A helical minibinder against a bacterial tRNA methyltransferase domain

The target was a bacterial protein containing a tRNA (guanine-N(1)-)-methyltransferase C-terminal domain.

Target sequence: MSTPVAVALVHYPIVDRRGDTVSTAVTNLDLHDIARTARTYGVDRFYVITPVVEQQTLVRRILAHWHEGHGAAYNPHRGEALSLIRVVASLDEALADWRSFAGPTAEPVLTGASRTDGIGVDACRALLDKIPLMLVFGTGWGLAPELFECGWKVLEPIRGRGVYNHLPVRAAAAIILDRLLGTSA

Starting binder, 68 residues: QTEAEKAAELEAQHNELTAMALKGATSEQLKARYNDFVENHTFSSEEDRQFHADHYEVLLGFIEDREQ

Modelled complex:
């Protein structure tokens, strides 16, 4: 019925506090919270992006635990949400997989709290009516600057009533998903 | 102890255990840290306690596979 939507959580390339490009660590809490939020809003896939093989292994153990292990017995709703997760090594791999599922017109939309540019929420909703989107979220201190040079669209930052704008990624994902996919009725 | 303080303690422990696992901690080190936390922490709910136990189990398995 509705146009497919993906969420991507990027652990590399990310900037640290000093502005250096780094890889950040996956966390069980981010995976569960974002997957549950994504499931609630009808997101079709949740990409977890890290080139670090050891961290890919950790994510796969998390998924197995809630699908097949003791976690599945105690809270099956977590397994349902985690079923959205795809672990890939790079954003390019995530986009290739997303286009194979959702069609060749699918495009990423980058996010970032420190951006001063980007399309508005209404424009992004209008775009989503026409093509599948992958909403791209950074960890750490944000997506590395080179990603913003790839010609992909950028969503305007979330703004509150004041100048403070340091939302944790779990909160940013929830707010953006609600603004783009939430219903008023 | 407030609910916000309990939540902050739990999240800090989740992150600490993950960091230990990724930085090469042994299974014995992880077990000791987990058991000390569980002995001293007041969980806000059974759901929080079970999720933390599941988190620990995943990390323990991850470490034990590396130790093989």
């Amino acid at each position: 019925m509705s146009t497919p939507v993906a969420v991507a959580l990027v652990h590399y390339p990310i900037v640290d506090r000093r502005g250096d490009t780094v890889s950040t660590a996956v966390t069980n809490l981010d995976l569960h919270d974002i997957a549950r939020t994504a499931r609630t809003y009808g997101v079709d896939r949740f990409y977890v992006i890290t080139p670090v093989v050891e961290q890919q292994t950790l994510v796969r153990r998390i998924l197995a635990h809630w699908h097949e292990g003791h976690g599945a017995a105690y809270n099956p709703h977590r397994g349902e949400a985690l079923s959205l997760i795809r672990v890939v090594a790079s954003l390019d791999e995530a986009l290739a997989d997303w286009r194979s599922f959702a069609g060749p017109t699918a495009e990423p939309v980058l996010t970032g709290a420190s951006r001063t540019d980007g399309i508005g929420v209404d424009a992004c909703r209008a775009l989503l009516d026409k093509i599948p989107l992958m909403l791209v979220f950074g960890t750490g201190w944000g997506l590395a600057p080179e990603l913003f040079e790839c010609g992909w669209k950028v969503l305007e930052p979330i703004r509150g009533r004041g100048v403070y704008n340091h939302l944790p990624v779990r909160a940013a994902a929830a707010i953006i998903l609600d603004r783009l996919l939430g219903t008023s009725a | 102890q407030t609910e916000a303080e309990k939540a902050a303690e739990l999240e800090a422990q989740h992150n600490e255990l993950t960091a230990m696992a990724l930085k090469g901690a042994t299974s014995e080190q992880l077990k000791a840290r987990y058991n000390d936390f569980v002995e001293n922490h007041t969980f806000s709910s059974e759901e929080d306690r079970q999720f933390h136990a599941d988190h620990y189990e995943v990390l323990l398995g991850f470490i034990e596979d590396r130790e093989q």

The site was mostly helical, running from target N28, L29 and H32 across L58, R61, I62, H65 and W66 to Y74 and R78. The binder faced it mainly with its third helix. All structures and binding outcomes here are predictions, with no measured affinities behind them. Each mutant was made from, and compared with, the best design so far, the incumbent.

The first mutant combined E47R and L59F. Binder E47 had formed a salt bridge with target R78, and L59 had rested on target L58. The mutant was predicted to bind far worse. It had no reliable pose; charge repulsion or crowding could have been responsible.

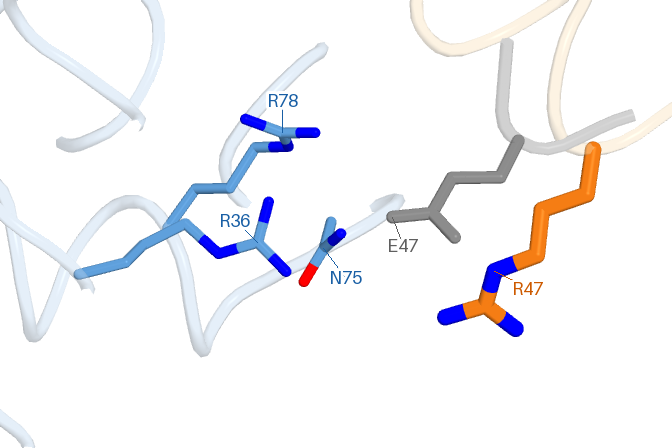
E47R laid onto the earlier pose near target R36, N75 and R78, with the old side chain gray, the new one orange and target residues blue. Throughout, dashed lines are the polar contacts of just the one model drawn; only those that persist from model to model count as bonds in the text.

E57P replaced a glutamate lying against target H65. A large predicted loss followed. No convincing complex emerged, probably because proline disrupted the main binding helix.

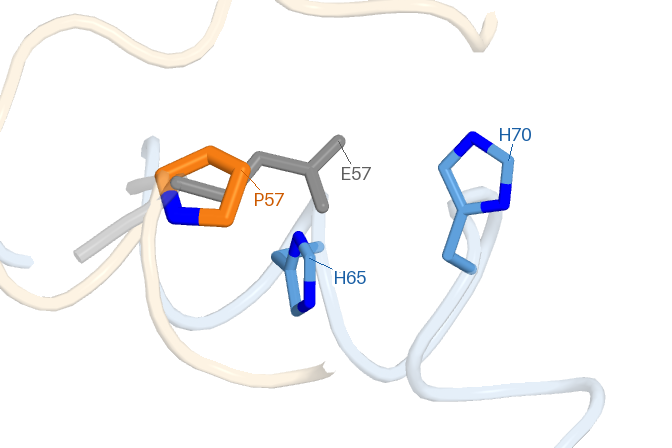
E57P laid onto the earlier pose near target H65 and H70.

Next came E11F, Q50M and F51I together. Binder E11 had touched target L29 and paired with R170, Q50 had met target Y74, and F51 had nestled against target H32, W66 and R78. This was expected to be a much weaker binder. Its placement was uncertain, and no single substitution could be blamed.

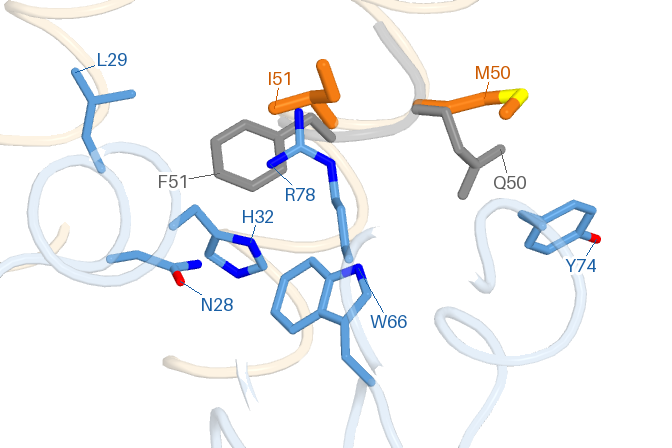
F51I and Q50M laid onto the earlier pose near target N28, L29, H32, W66, Y74 and R78.

E47D and R66H altered the binder's salt bridges to target R78 and E54, respectively. The pair gave a predicted gain and became the incumbent. D47 hydrogen-bonded to target Y74, H66 only grazed target E54, and binder H14 gained a hydrogen bond to target N28. Neither salt bridge seemed essential, though the two substitutions' contributions could not be separated.

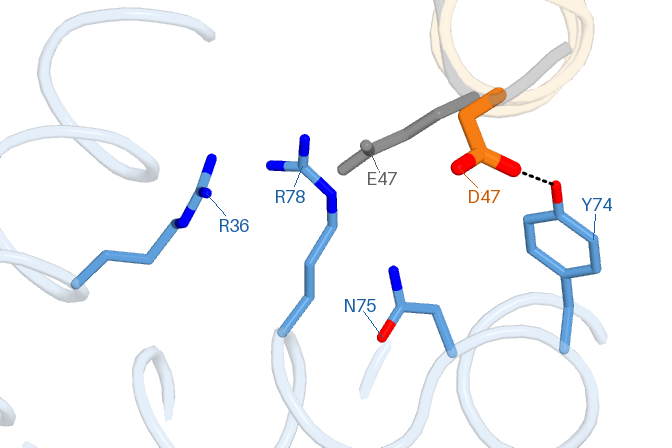
E47D with target R36, Y74, N75 and R78.

A8E, A32K and D54S followed. Neither alanine had steady target contact, while binder D54 hydrogen-bonded to target H65 and H70 and lay against H65 and W66. The mutant was predicted to bind better, and all three were kept. E8 and K32 stayed off the interface. S54 retained the H65 and W66 contacts, while binder E57 took over bonding to H70. Which substitution helped was unclear.

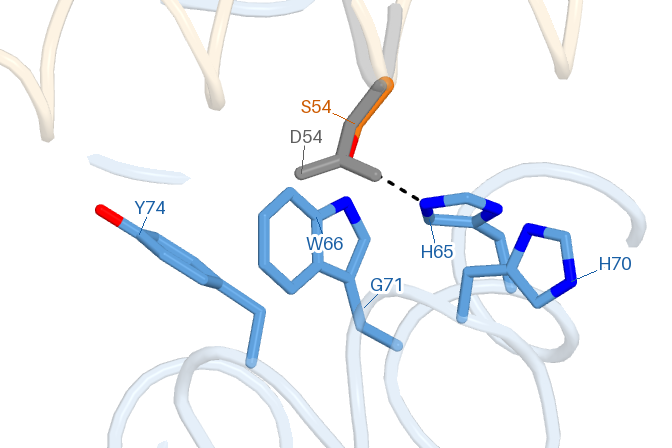
D54S with target H65, W66, H70, G71 and Y74.

H52L changed a residue with no lasting target contact. The result was expected to be a stronger binder and became the incumbent. L52 also stayed clear of the target, but neighboring F51 now reached target N28. Leucine may have steadied the helix, an indirect effect the contacts could not establish.

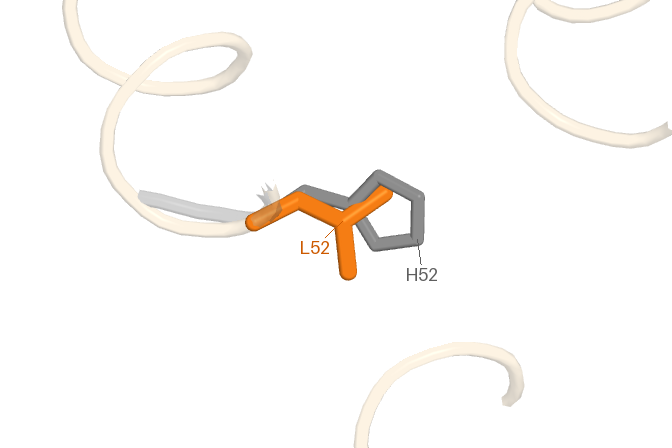
H52L, with no target residue close enough to be drawn.

F51L replaced the ring now touching target N28, L29, H32, W66 and R78. Predicted binding was essentially unchanged, so the incumbent stayed. Leucine kept H32, W66 and R78 while losing N28 and L29, suggesting that a suitably shaped nonpolar group could do without aromaticity.

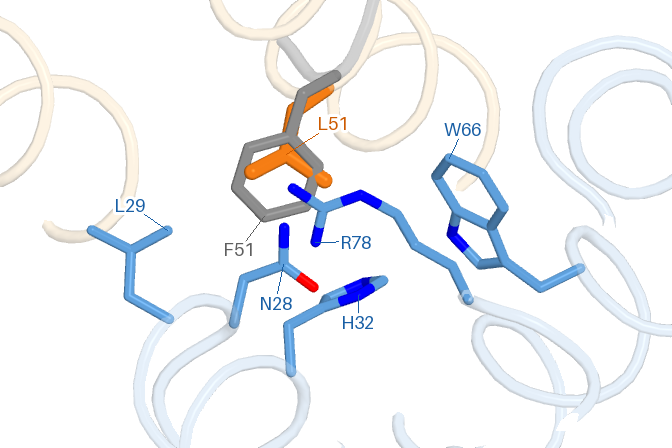
F51L with target N28, L29, H32, W66 and R78.

Q50Y enlarged the residue resting on target Y74. It made no clear predicted difference and was not kept. Tyrosine spread across target W66, H70, G71 and Y74 and hydrogen-bonded to H70, and binder D47 regained a bond to Y74 that had lapsed. However, binder E57 left target H65, and binder H66 lost a hydrogen bond it had acquired with target E54. These changes may have cancelled out.

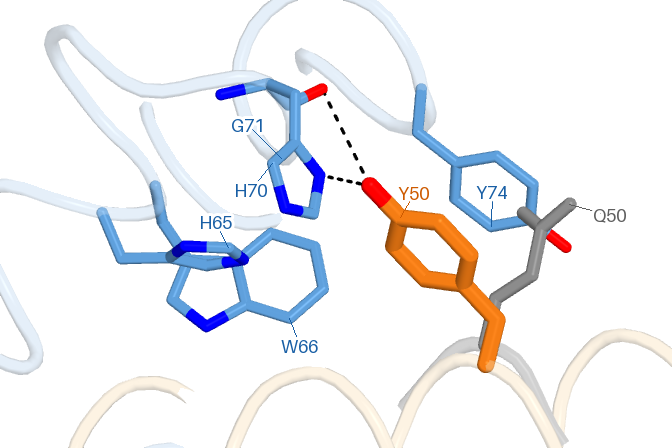
Q50Y with target H65, W66, H70, G71 and Y74.

V58A shortened a side chain seated against target R61, I62 and H65. The mutant was predicted to bind worse. Alanine no longer reached R61, and new contacts elsewhere, including binder H55 against target I62, apparently did not make up for an underfilled space.

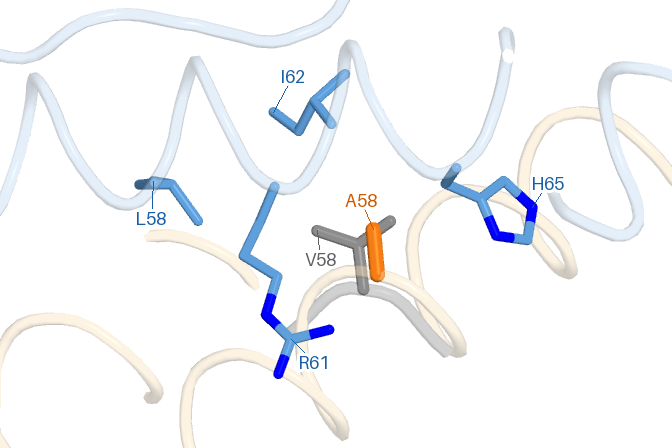
V58A with target L58, R61, I62 and H65.

F51H returned to the phenylalanine spanning target N28, L29, H32, W66 and R78. The predicted loss was large. Histidine lay instead against target W66 and Y74 and hydrogen-bonded to H65, while binder H14 lost its bond to target N28 and E57 its bond to target H70. Since leucine had been tolerated, the polar ring probably suited the original pocket poorly.

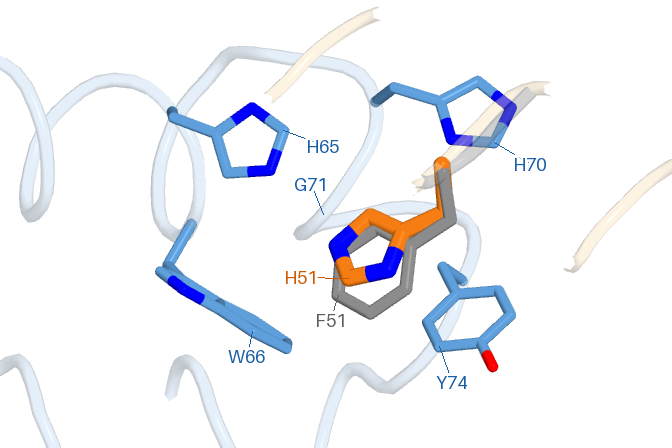
F51H with the old binder laid onto the new pose, near target H65, W66, H70, G71 and Y74.

H55F replaced a histidine touching target N28. This was expected to be a weaker binder. Phenylalanine kept N28 and added target I62, but binder L22 came away from target L58. The larger, nonpolar ring may have disturbed the fit beside the polar asparagine.

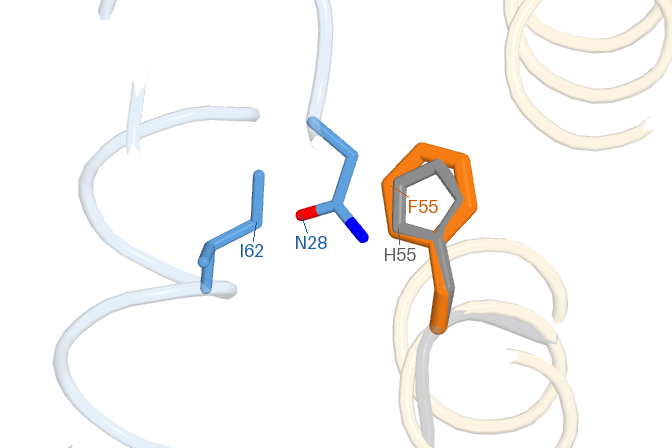
H55F with target N28 and I62.

G61P altered a glycine that scarcely met target R61. The prediction stayed about level, and the incumbent remained. Proline likewise only brushed R61, and binder E57 stopped packing against target H70. The contacts did not explain why this helix tolerated proline here.

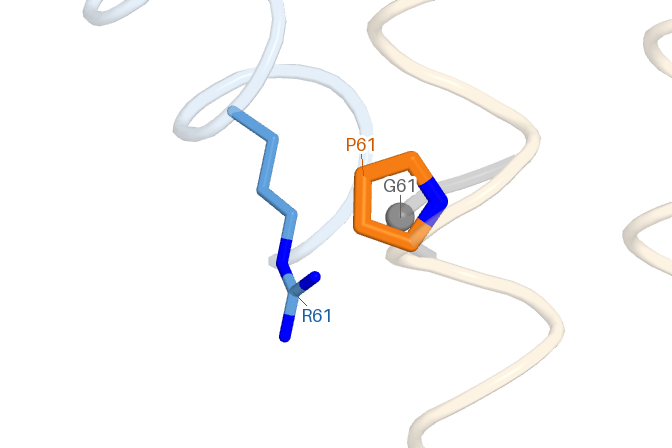
G61P with target R61.

L22F, F51Y and D65E came together. Binder L22 had touched target Q55 and L58, F51 had occupied its pocket by target H32 and W66, and D65 had paired with target R61. The combination was predicted to bind worse. F22 added target E54 and E65 kept the salt bridge, but Y51 lost target N28 and W66. An unwelcome hydroxyl would fit the histidine result, although tyrosine was not tested alone.

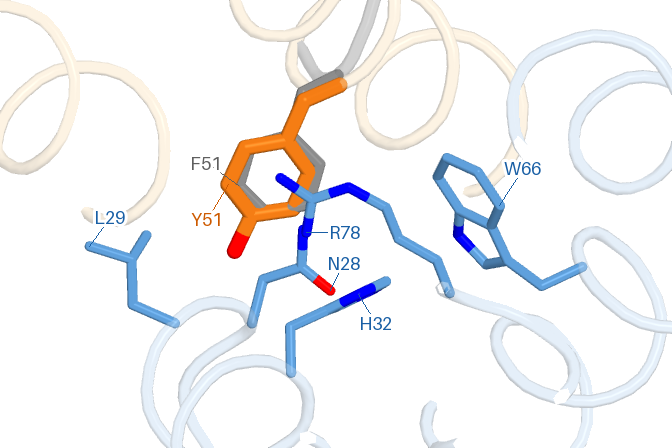
F51Y with target N28, L29, H32, W66 and R78.

S54D restored aspartate where serine hydrogen-bonded to target H65 and lay against H65 and W66. Predicted binding was much the same, and serine stayed. Aspartate made the same contacts, though binder F51, E57 and F62 lost their packing against target N28, H70 and E54, respectively. Either small polar residue seemed adequate, so serine alone may not have explained the earlier predicted gain.

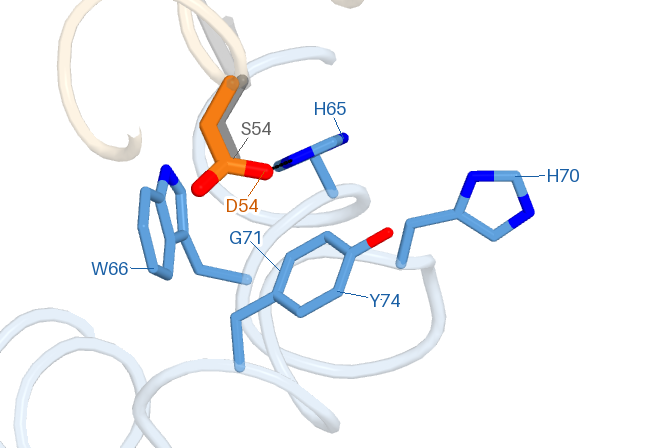
S54D with target H65, W66, H70, G71 and Y74.

G61A added a methyl group to the glycine skimming target R61. Neither a predicted gain nor a loss resulted, and it was not adopted. Alanine remained just as marginal, suggesting that this position contributed little to the interface.

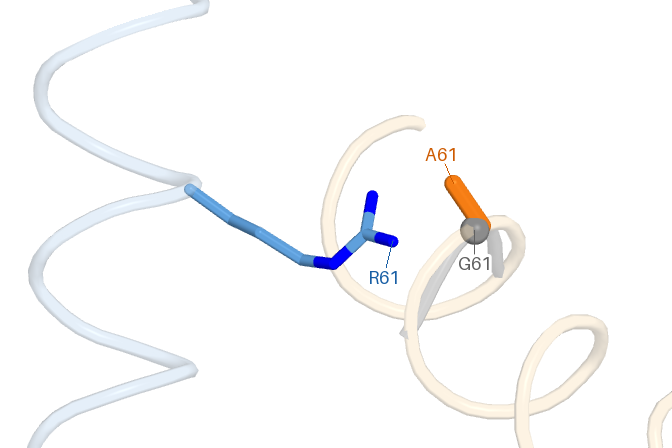
G61A with target R61.

V58L enlarged the valine against target R61, I62 and H65. It was expected to be a far weaker binder. Leucine kept those partners and backbone hydrogen bonds appeared nearby, but binder F51 lost target N28, and E57 stopped packing against target H65 and H70. The extra bulk probably shifted the helix; together with alanine, this pointed to a narrow size preference.

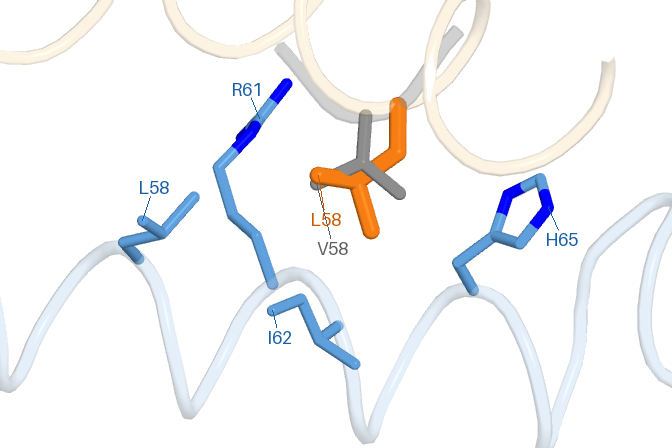
V58L with target L58, R61, I62 and H65.

The best design was therefore the one reached with H52L, carrying A8E, A32K, E47D, H52L, D54S and R66H. It was predicted to bind far better than the start, with a confidently modelled interface.

Final sequence: QTEAEKAEELEAQHNELTAMALKGATSEQLKKRYNDFVENHTFSSEDDRQFLASHYEVLLGFIEDHEQ

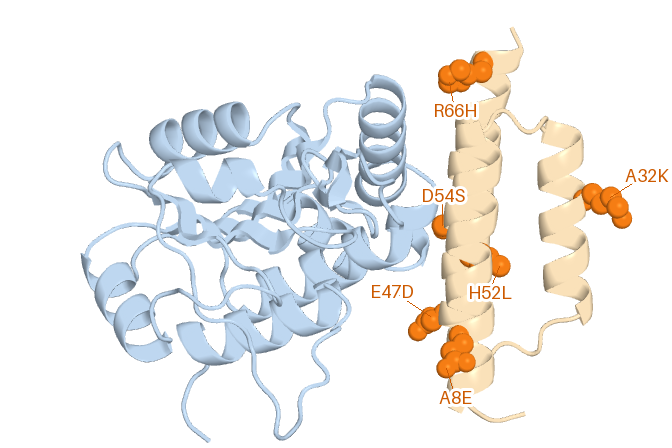
The final complex, with the target pale blue, the binder pale orange and side chains differing from the start as orange spheres.

The predictions favored a binder anchored by nonpolar side chains at 51 and 58: phenylalanine or leucine against target H32, W66 and R78, and valine against target R61, I62 and H65. Around them, they favored histidine over phenylalanine at binder 55, serine or aspartate at 54 beside target H65, and leucine over histidine at the noncontacting position 52. Binder L22, L59 and F62 covered target L58, while E11, E57 and D65 supplied polar links to target R170, H70 and R61, though their individual worth was not established. Extra bulk at 50 and changes at 61 brought no predicted benefit. The things to avoid were a polar ring at 51, a smaller or larger side chain at 58, and proline at 57.